The target is Protein yippee-like, from Bovidae: VFRASAIKMGRIFLDHIGGTRLFSCANCDTILTNRSELISTRFTGATGRAFLFNKVVNLQYSEVQDRVMLTGRHMVRDVSCKNCNSKLGWIYEFATEDSQRYKEGRVILERALVRESEGFEEHVPSDNS

The starting nanobody, numbered sequentially like the target: QVQLVESGGGLVQAGGSLRLSCAASGSPISDLEVGWYRQAPGKQRELVAAILFNGFTTYADSVKGRFTLSRDNAKNTVYLQMNSLKPEDTAVYYCNVNDDKQYWGQGTQVTVSS

Computed backbone of the complex, before any changes:
């Protein structure tokens, strides 16, 4: 989880994450994560296809929310770009079902809300959420 | 381009076991997220199990504890070991890879008699 303590008027301190295939905020191009952090492409969000990542930087987090999904009840926080405040996805804080706990602490970024160095198929069948 | 070939299906009595194979070509299986789906007559195709990019395996609740995924990188193949089979497991089983686009195998029939 990125610290936001360095945000100032006129300059925002951003974390660096390396790699050769990067994902960035579609609105402002702030680097968020890379391909080596990608766990799964079999998720769906409000804008369509979504990707589950192990580690994502440069995010702001909402308060915790209860959310009932196709895969059961979860506690999540919405995540937004630290630089431009655009919504990007959510982080799983807790999953009720044992089969879903592999998601805890991991971040969903919606494909339509990020820019990637290489495209993924947009219409992957998915039962994960 | 990725090509997928399923094998290992057949007829088996309830309580029996089968091992399905999904042989991949065109890309190393270790770089892929592989899903097994099944479709029974008159039903929608459903995700049964998946091995994720990081190697973690996930299972549908209906098969958890009975089915096990594994990967053999040297043979470029993913296996679905199906134990304690039930008539409800009867379906065509497909493997799927989501890469630059979706790739599907031809399917392999599994029939479980009571």

All structures and binding effects here are computed, and would take experiments to confirm.

Round 1 makes V34T+N54G+F56T in the binder. V34 in CDR1 and N54 in CDR2 only graze target R42 and I39, respectively, while F56 in CDR2 packs against target Y102. Predicted binding is much weaker, and the variant has no reliable pose. A small polar threonine may cover the tyrosine poorly, but the other replacements could also disturb the binder's loops.

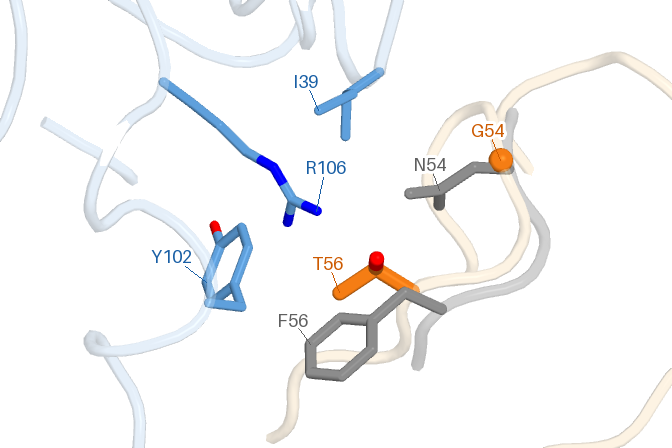
F56T and N54G, overlaid on the earlier pose near target I39, Y102 and R106, with old side chains gray, new ones orange and target residues blue. Dashes in these pictures mark polar contacts in a single prediction; the text counts only contacts that most of the models share.

Round 2 tries L52Y+F56V on the starting design. In CDR2, L52 rests against target I39, S40 and Y102, and F56 shares that tyrosine. The pair is predicted to diminish binding sharply, leaving no dependable model of the complex. The new hydroxyl at 52 might lack a partner, or valine might be too short at 56.

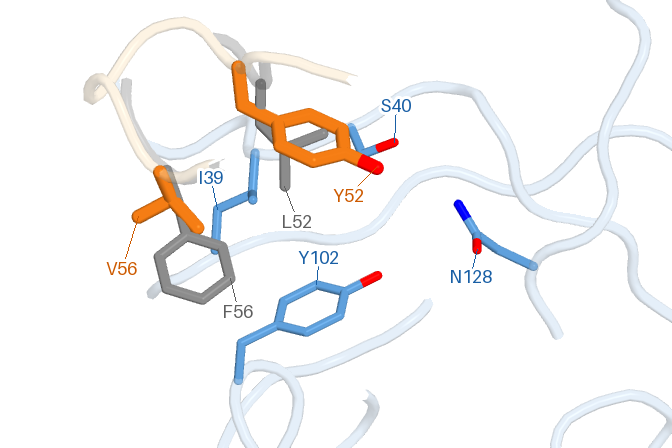
L52Y and F56V, overlaid on the earlier pose with target I39, S40, Y102 and N128.

Round 3 brings F56I+D100P. Binder F56 lies against target Y102, and D100 in CDR3 only brushes target F120 and E121. This variant is predicted to bind better and becomes the current lead. I56 keeps the Y102 contact, so an aromatic ring is not required there, and P100 sits loosely by target R21. Elsewhere, binder D99 gains a salt bridge to R21, and the backbone of binder D31 hydrogen-bonds to target R35. Proline may settle CDR3 into a useful shape, though neither replacement is tested alone.

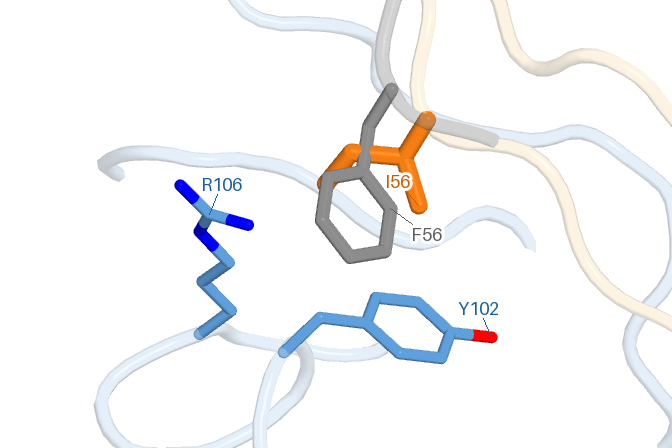
F56I beside target Y102 and R106.

Round 4 makes the single replacement L52G, at the binder leucine that touches target I39, S40 and Y102. Predicted binding is far weaker than the current lead's, and no pose can be trusted. Glycine removes the side chain and loosens the backbone, so the leucine probably serves as a nonpolar filler between the target's I39 loop and its Y102 helix.

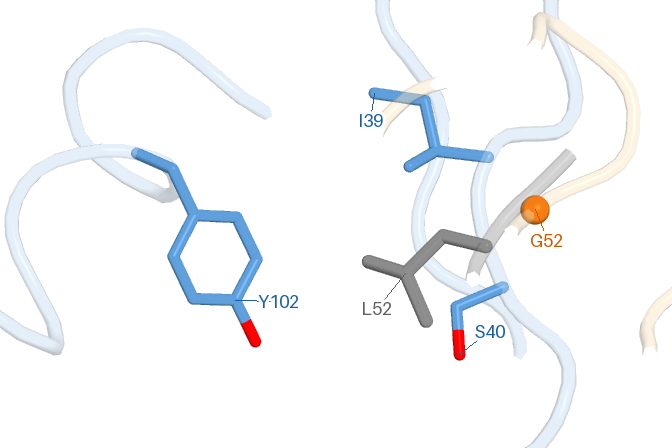
L52G with target I39, S40 and Y102.

Round 5 tests D99Y in CDR3, where the aspartate forms salt bridges with target R21 and R35. The replacement is predicted to boost binding greatly and is carried forward. Y99 packs against target F23, R35, L38, T41, F51 and E116, and hydrogen-bonds to E116. Framework L47 of the binder also comes to rest on target R42. Burying a ring in this partly hydrophobic patch, with a polar partner for its hydroxyl, appears to be worth more than the salt bridges it displaces.

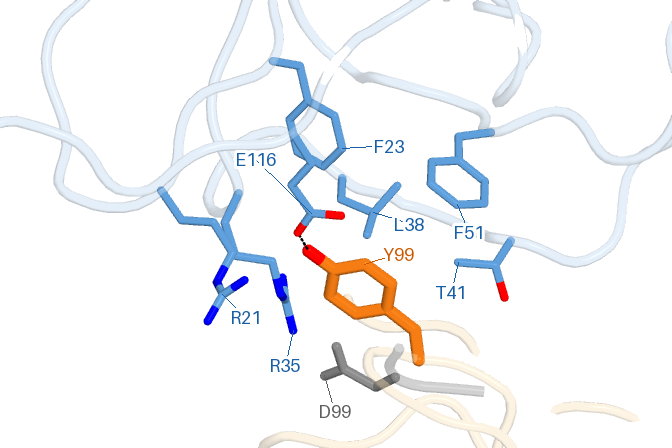
D99Y among target R21, F23, R35, L38, T41, F51 and E116.

Round 6 combines N96Y+N98R+Y99W, all in CDR3. N96 hydrogen-bonds to target R42, N98 sits loosely near target T41, R42 and R49, and Y99 fills the patch around target F51. The variant is predicted to bind much worse, with no convincing pose. All three side chains grow, so crowding is plausible. Arginine at 98 would also bring positive charge close to the target's arginines, and tryptophan lacks the hydroxyl that suits target E116.

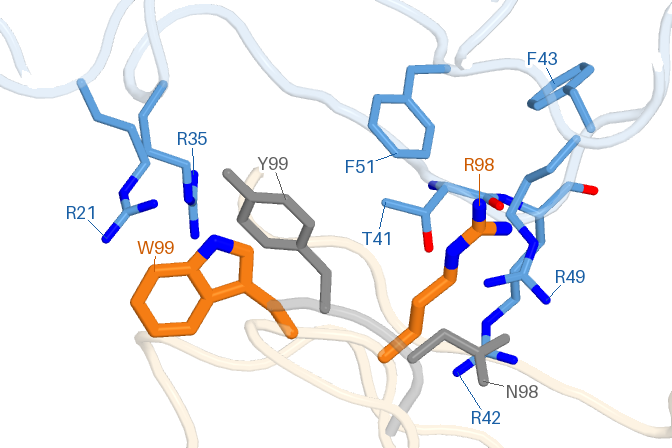
Y99W and N98R, overlaid on the earlier pose with target R21, R35, T41, R42, F43, R49 and F51.

Round 7 introduces F53M+N98A. F53 in CDR2 lies across target R35, L38, I39, S40 and T41, with a backbone-to-backbone hydrogen bond to I39, while binder N98 makes only glancing contact. Predicted binding is about the same, and the current lead stays. M53 retains the backbone bond and the packing on R35, L38 and I39, and A98 is as loosely engaged as the asparagine. Binder N54 gains contact with I39, while binder L47 leaves target R42. Methionine seems to preserve the important part of the phenylalanine's job.

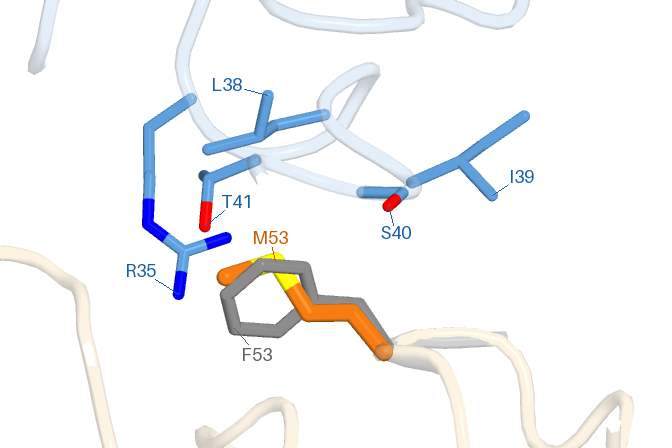
F53M along target R35, L38, I39, S40 and T41.

Round 8 makes L52F+N96D+N98D. Binder L52 touches target I39, S40 and Y102, N96 hydrogen-bonds to target R42, and N98 hovers near target T41, R42 and R49. Together they are predicted to boost binding, and the variant becomes the current lead. F52 keeps the leucine's contacts and also reaches target F43. D96 forms a salt bridge with R42, while D98 bridges to both R42 and R49 and hydrogen-bonds to T41. Binder N54 again picks up I39 as binder L47 leaves R42. Fuller packing and charge pairing could both contribute, and their shares cannot be separated.

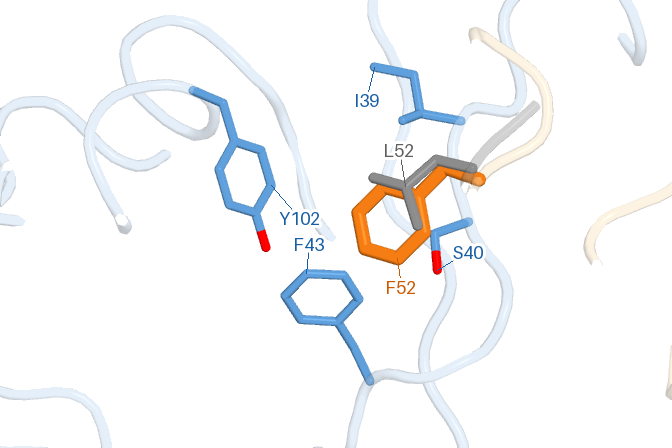
L52F with target I39, S40, F43 and Y102.

Round 9 tries E33D+P100E. E33 in CDR1 hydrogen-bonds to target S40 and T41 and forms a salt bridge with target R42, whereas binder P100 has no lasting contact. Predicted binding is much weaker, and the complex cannot be placed reliably. Aspartate may be too short for the glutamate's network, and losing proline may loosen CDR3.

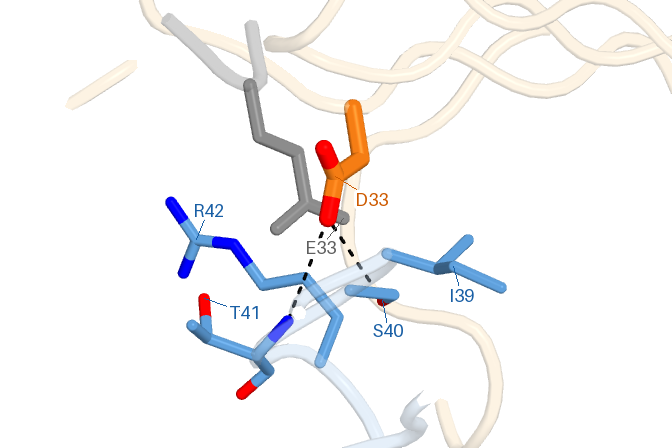
E33D beside target I39, S40, T41 and R42.

Round 10 applies F52N+I56F+D96N. Binder F52 spans target I39, S40, F43 and Y102, I56 leans on Y102, and D96 pairs with target R42. The result is predicted to bind far worse. N52 touches only I39, hydrogen-bonding to its backbone, and F56 still meets Y102. N96 trades the salt bridge for hydrogen bonds, binder D98 loses its bond to target T41, and binder N54 slips off I39. Since F56 and N96 both occur in earlier leads, lost nonpolar bulk at 52 is a likely contributor, perhaps compounded by the lost charge.

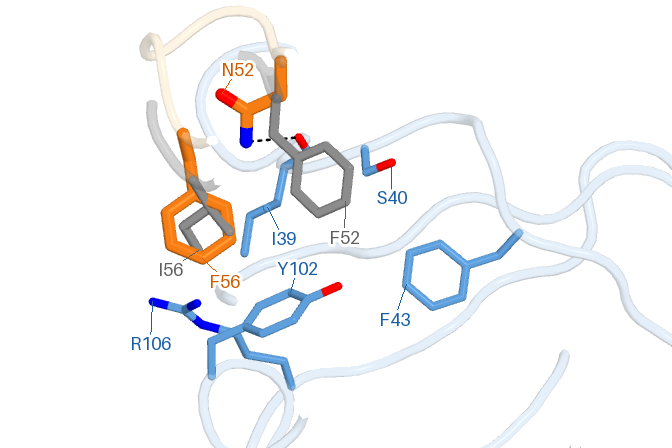
F52N and I56F with target I39, S40, F43, Y102 and R106.

Round 11 tests F53K+D98E. Binder F53 covers target R35 and the stretch from L38 to T41, and D98 engages target T41, R42 and R49. These replacements are predicted to diminish binding severely. K53 only skims R35 and L38, and the backbone bond to I39 is gone. E98 holds T41 and R42 but loses R49. Binder N54 also loses I39, although binder Y99 regains contact with target F23. Lysine is probably a poor match for a greasy surface beside an arginine, and glutamate may be too long to serve both R42 and R49.

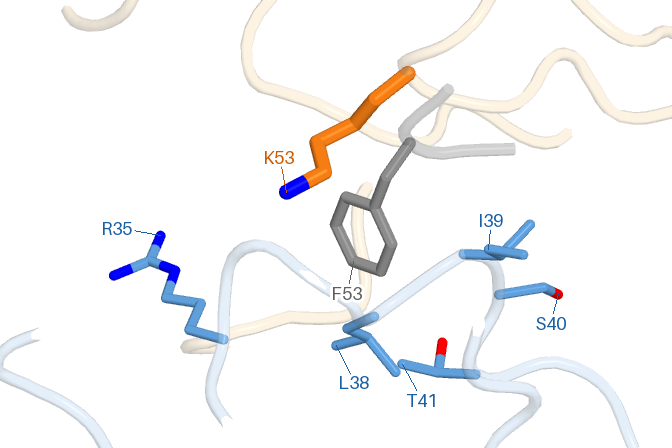
F53K near target R35, L38, I39, S40 and T41.

Round 12 makes A50L+F53M in CDR2. A50 is just within reach of target R42, and F53 lies along target R35 and L38 to T41. Predicted binding is essentially unchanged, so neither replacement is kept. L50 now packs against R42, while M53 again holds R35, L38 and I39 but gives up S40 and T41. The gain and loss may cancel, or both may matter little.

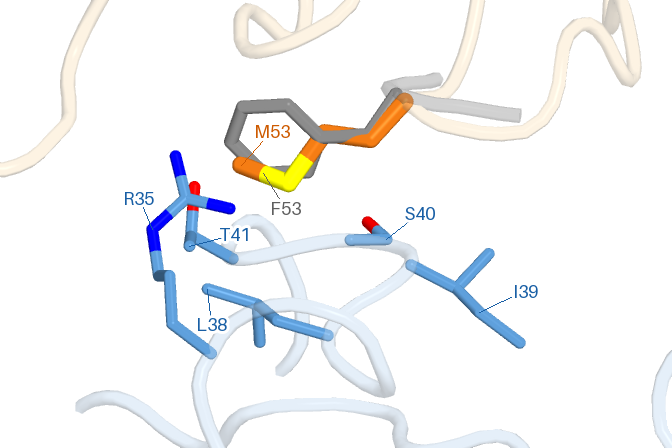
F53M against target R35, L38, I39, S40 and T41.

Round 13 combines T58S+D96N+Y99R. T58 in CDR2 touches target Y102, binder D96 pairs with target R42, and binder Y99 nestles among target L38, T41, F51 and E116. The variant is predicted to bind much worse. S58 hardly reaches Y102, N96 keeps only hydrogen bonds to R42, and R99 forms a salt bridge with E116 but loses the ring's packing. Binder F53's packing and D98's hydrogen bond on T41 also disappear. As in round 5, packing at 99 seems to count for more than a charge pair, though the other replacements may share the cost.

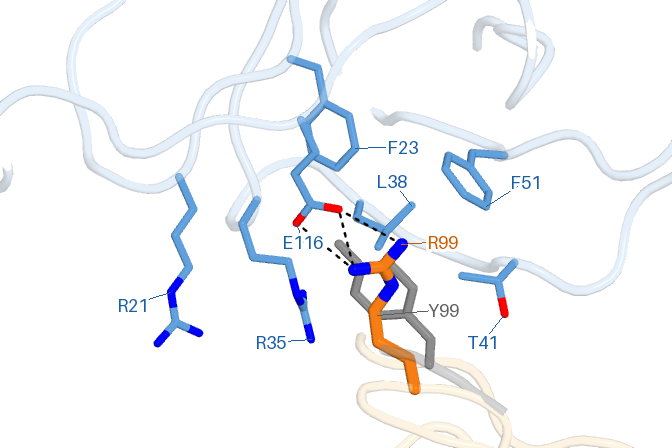
Y99R among target R21, F23, R35, L38, T41, F51 and E116.

Round 14 takes E33D alone, at the binder glutamate that grips target S40, T41 and R42. Predicted binding is weaker. D33 keeps the R42 salt bridge and the hydrogen bonds to S40 and the T41 backbone, but loses the bond to the T41 side chain and the packing on S40. Binder N54 also leaves target I39. With charge unchanged, the glutamate's extra reach is the likely advantage. The larger drop in round 9 suggests that P100E added a cost there.

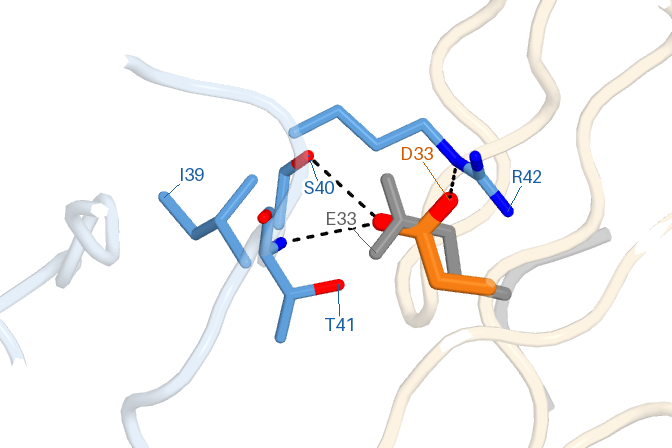
E33D with target I39, S40, T41 and R42.

Round 15 tries G35M+A50P. Binder G35 in CDR1 and A50 in CDR2 both make only marginal contact with target R42. The pair is predicted to diminish binding. M35 packs against R42, and P50 has no persistent contact. These contacts do not explain the decline; proline may strain the binder's fold, or methionine may crowd the arginine.

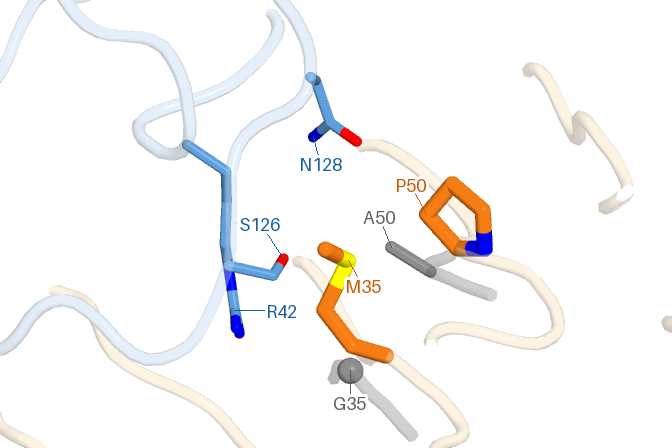
G35M and A50P with target R42, S126 and N128.

Round 16 makes F52T+I56L. Binder F52 contacts target I39, S40, F43 and Y102, and I56 rests on Y102. This design is predicted to bind worse. L56 maintains the tyrosine contact, but T52 reaches only I39. The smaller side chain at 52 is the likelier cause, in keeping with the glycine and asparagine variants.

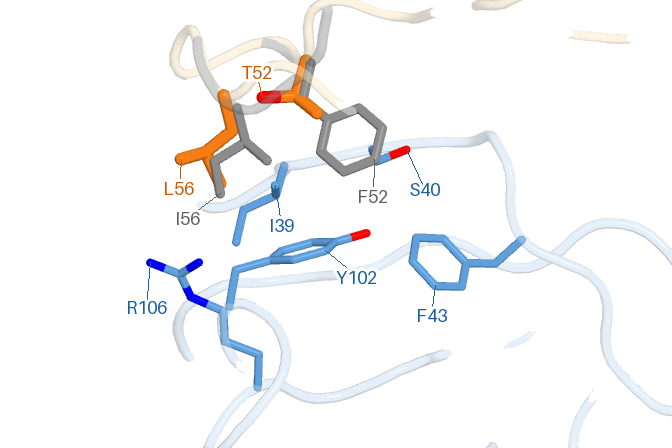
F52T and I56L with target I39, S40, F43, Y102 and R106.

The best design overall comes from round 8 and carries L52F+F56I+N96D+N98D+D99Y+D100P. It has a confidently modelled interface and is predicted to bind far better than the starting nanobody.

Its sequence: QVQLVESGGGLVQAGGSLRLSCAASGSPISDLEVGWYRQAPGKQRELVAAIFFNGITTYADSVKGRFTLSRDNAKNTVYLQMNSLKPEDTAVYYCDVDYPKQYWGQGTQVTVSS

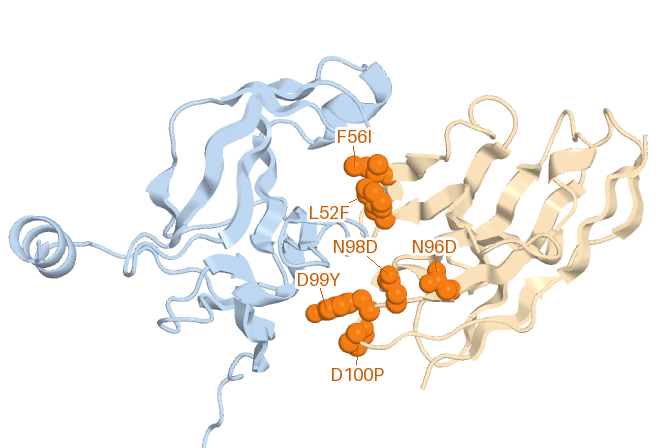
The whole final complex, with the target pale blue, the binder pale orange and side chains that differ from the start as orange spheres.

The predictions favor a binder that meets the target's L38 to F43 loop with acidic groups and nonpolar side chains on either side. Around target T41, R42 and R49, they favor glutamate at binder position 33 and aspartates at 96 and 98, with framework Y37 also hydrogen-bonding to R42. Length matters along with charge, most clearly at 33. The best-supported single gain is tyrosine at binder position 99, which packs against target L38, T41 and F51 and hydrogen-bonds to E116.

In CDR2, the predictions favor phenylalanine or leucine at 52, between target I39 and Y102, and phenylalanine or methionine at 53, with its backbone bonded to I39. Binder I56 and T58 cover Y102, and P100 may help by shaping CDR3. Avoid small or polar side chains at 52, a shorter acid at 33 and a charged residue in place of Y99. Lysine at 53, arginine at 98 and proline at 50 also look unfavorable, though each is seen only alongside other replacements. Simply adding bulk against target R42 brings no predicted gain.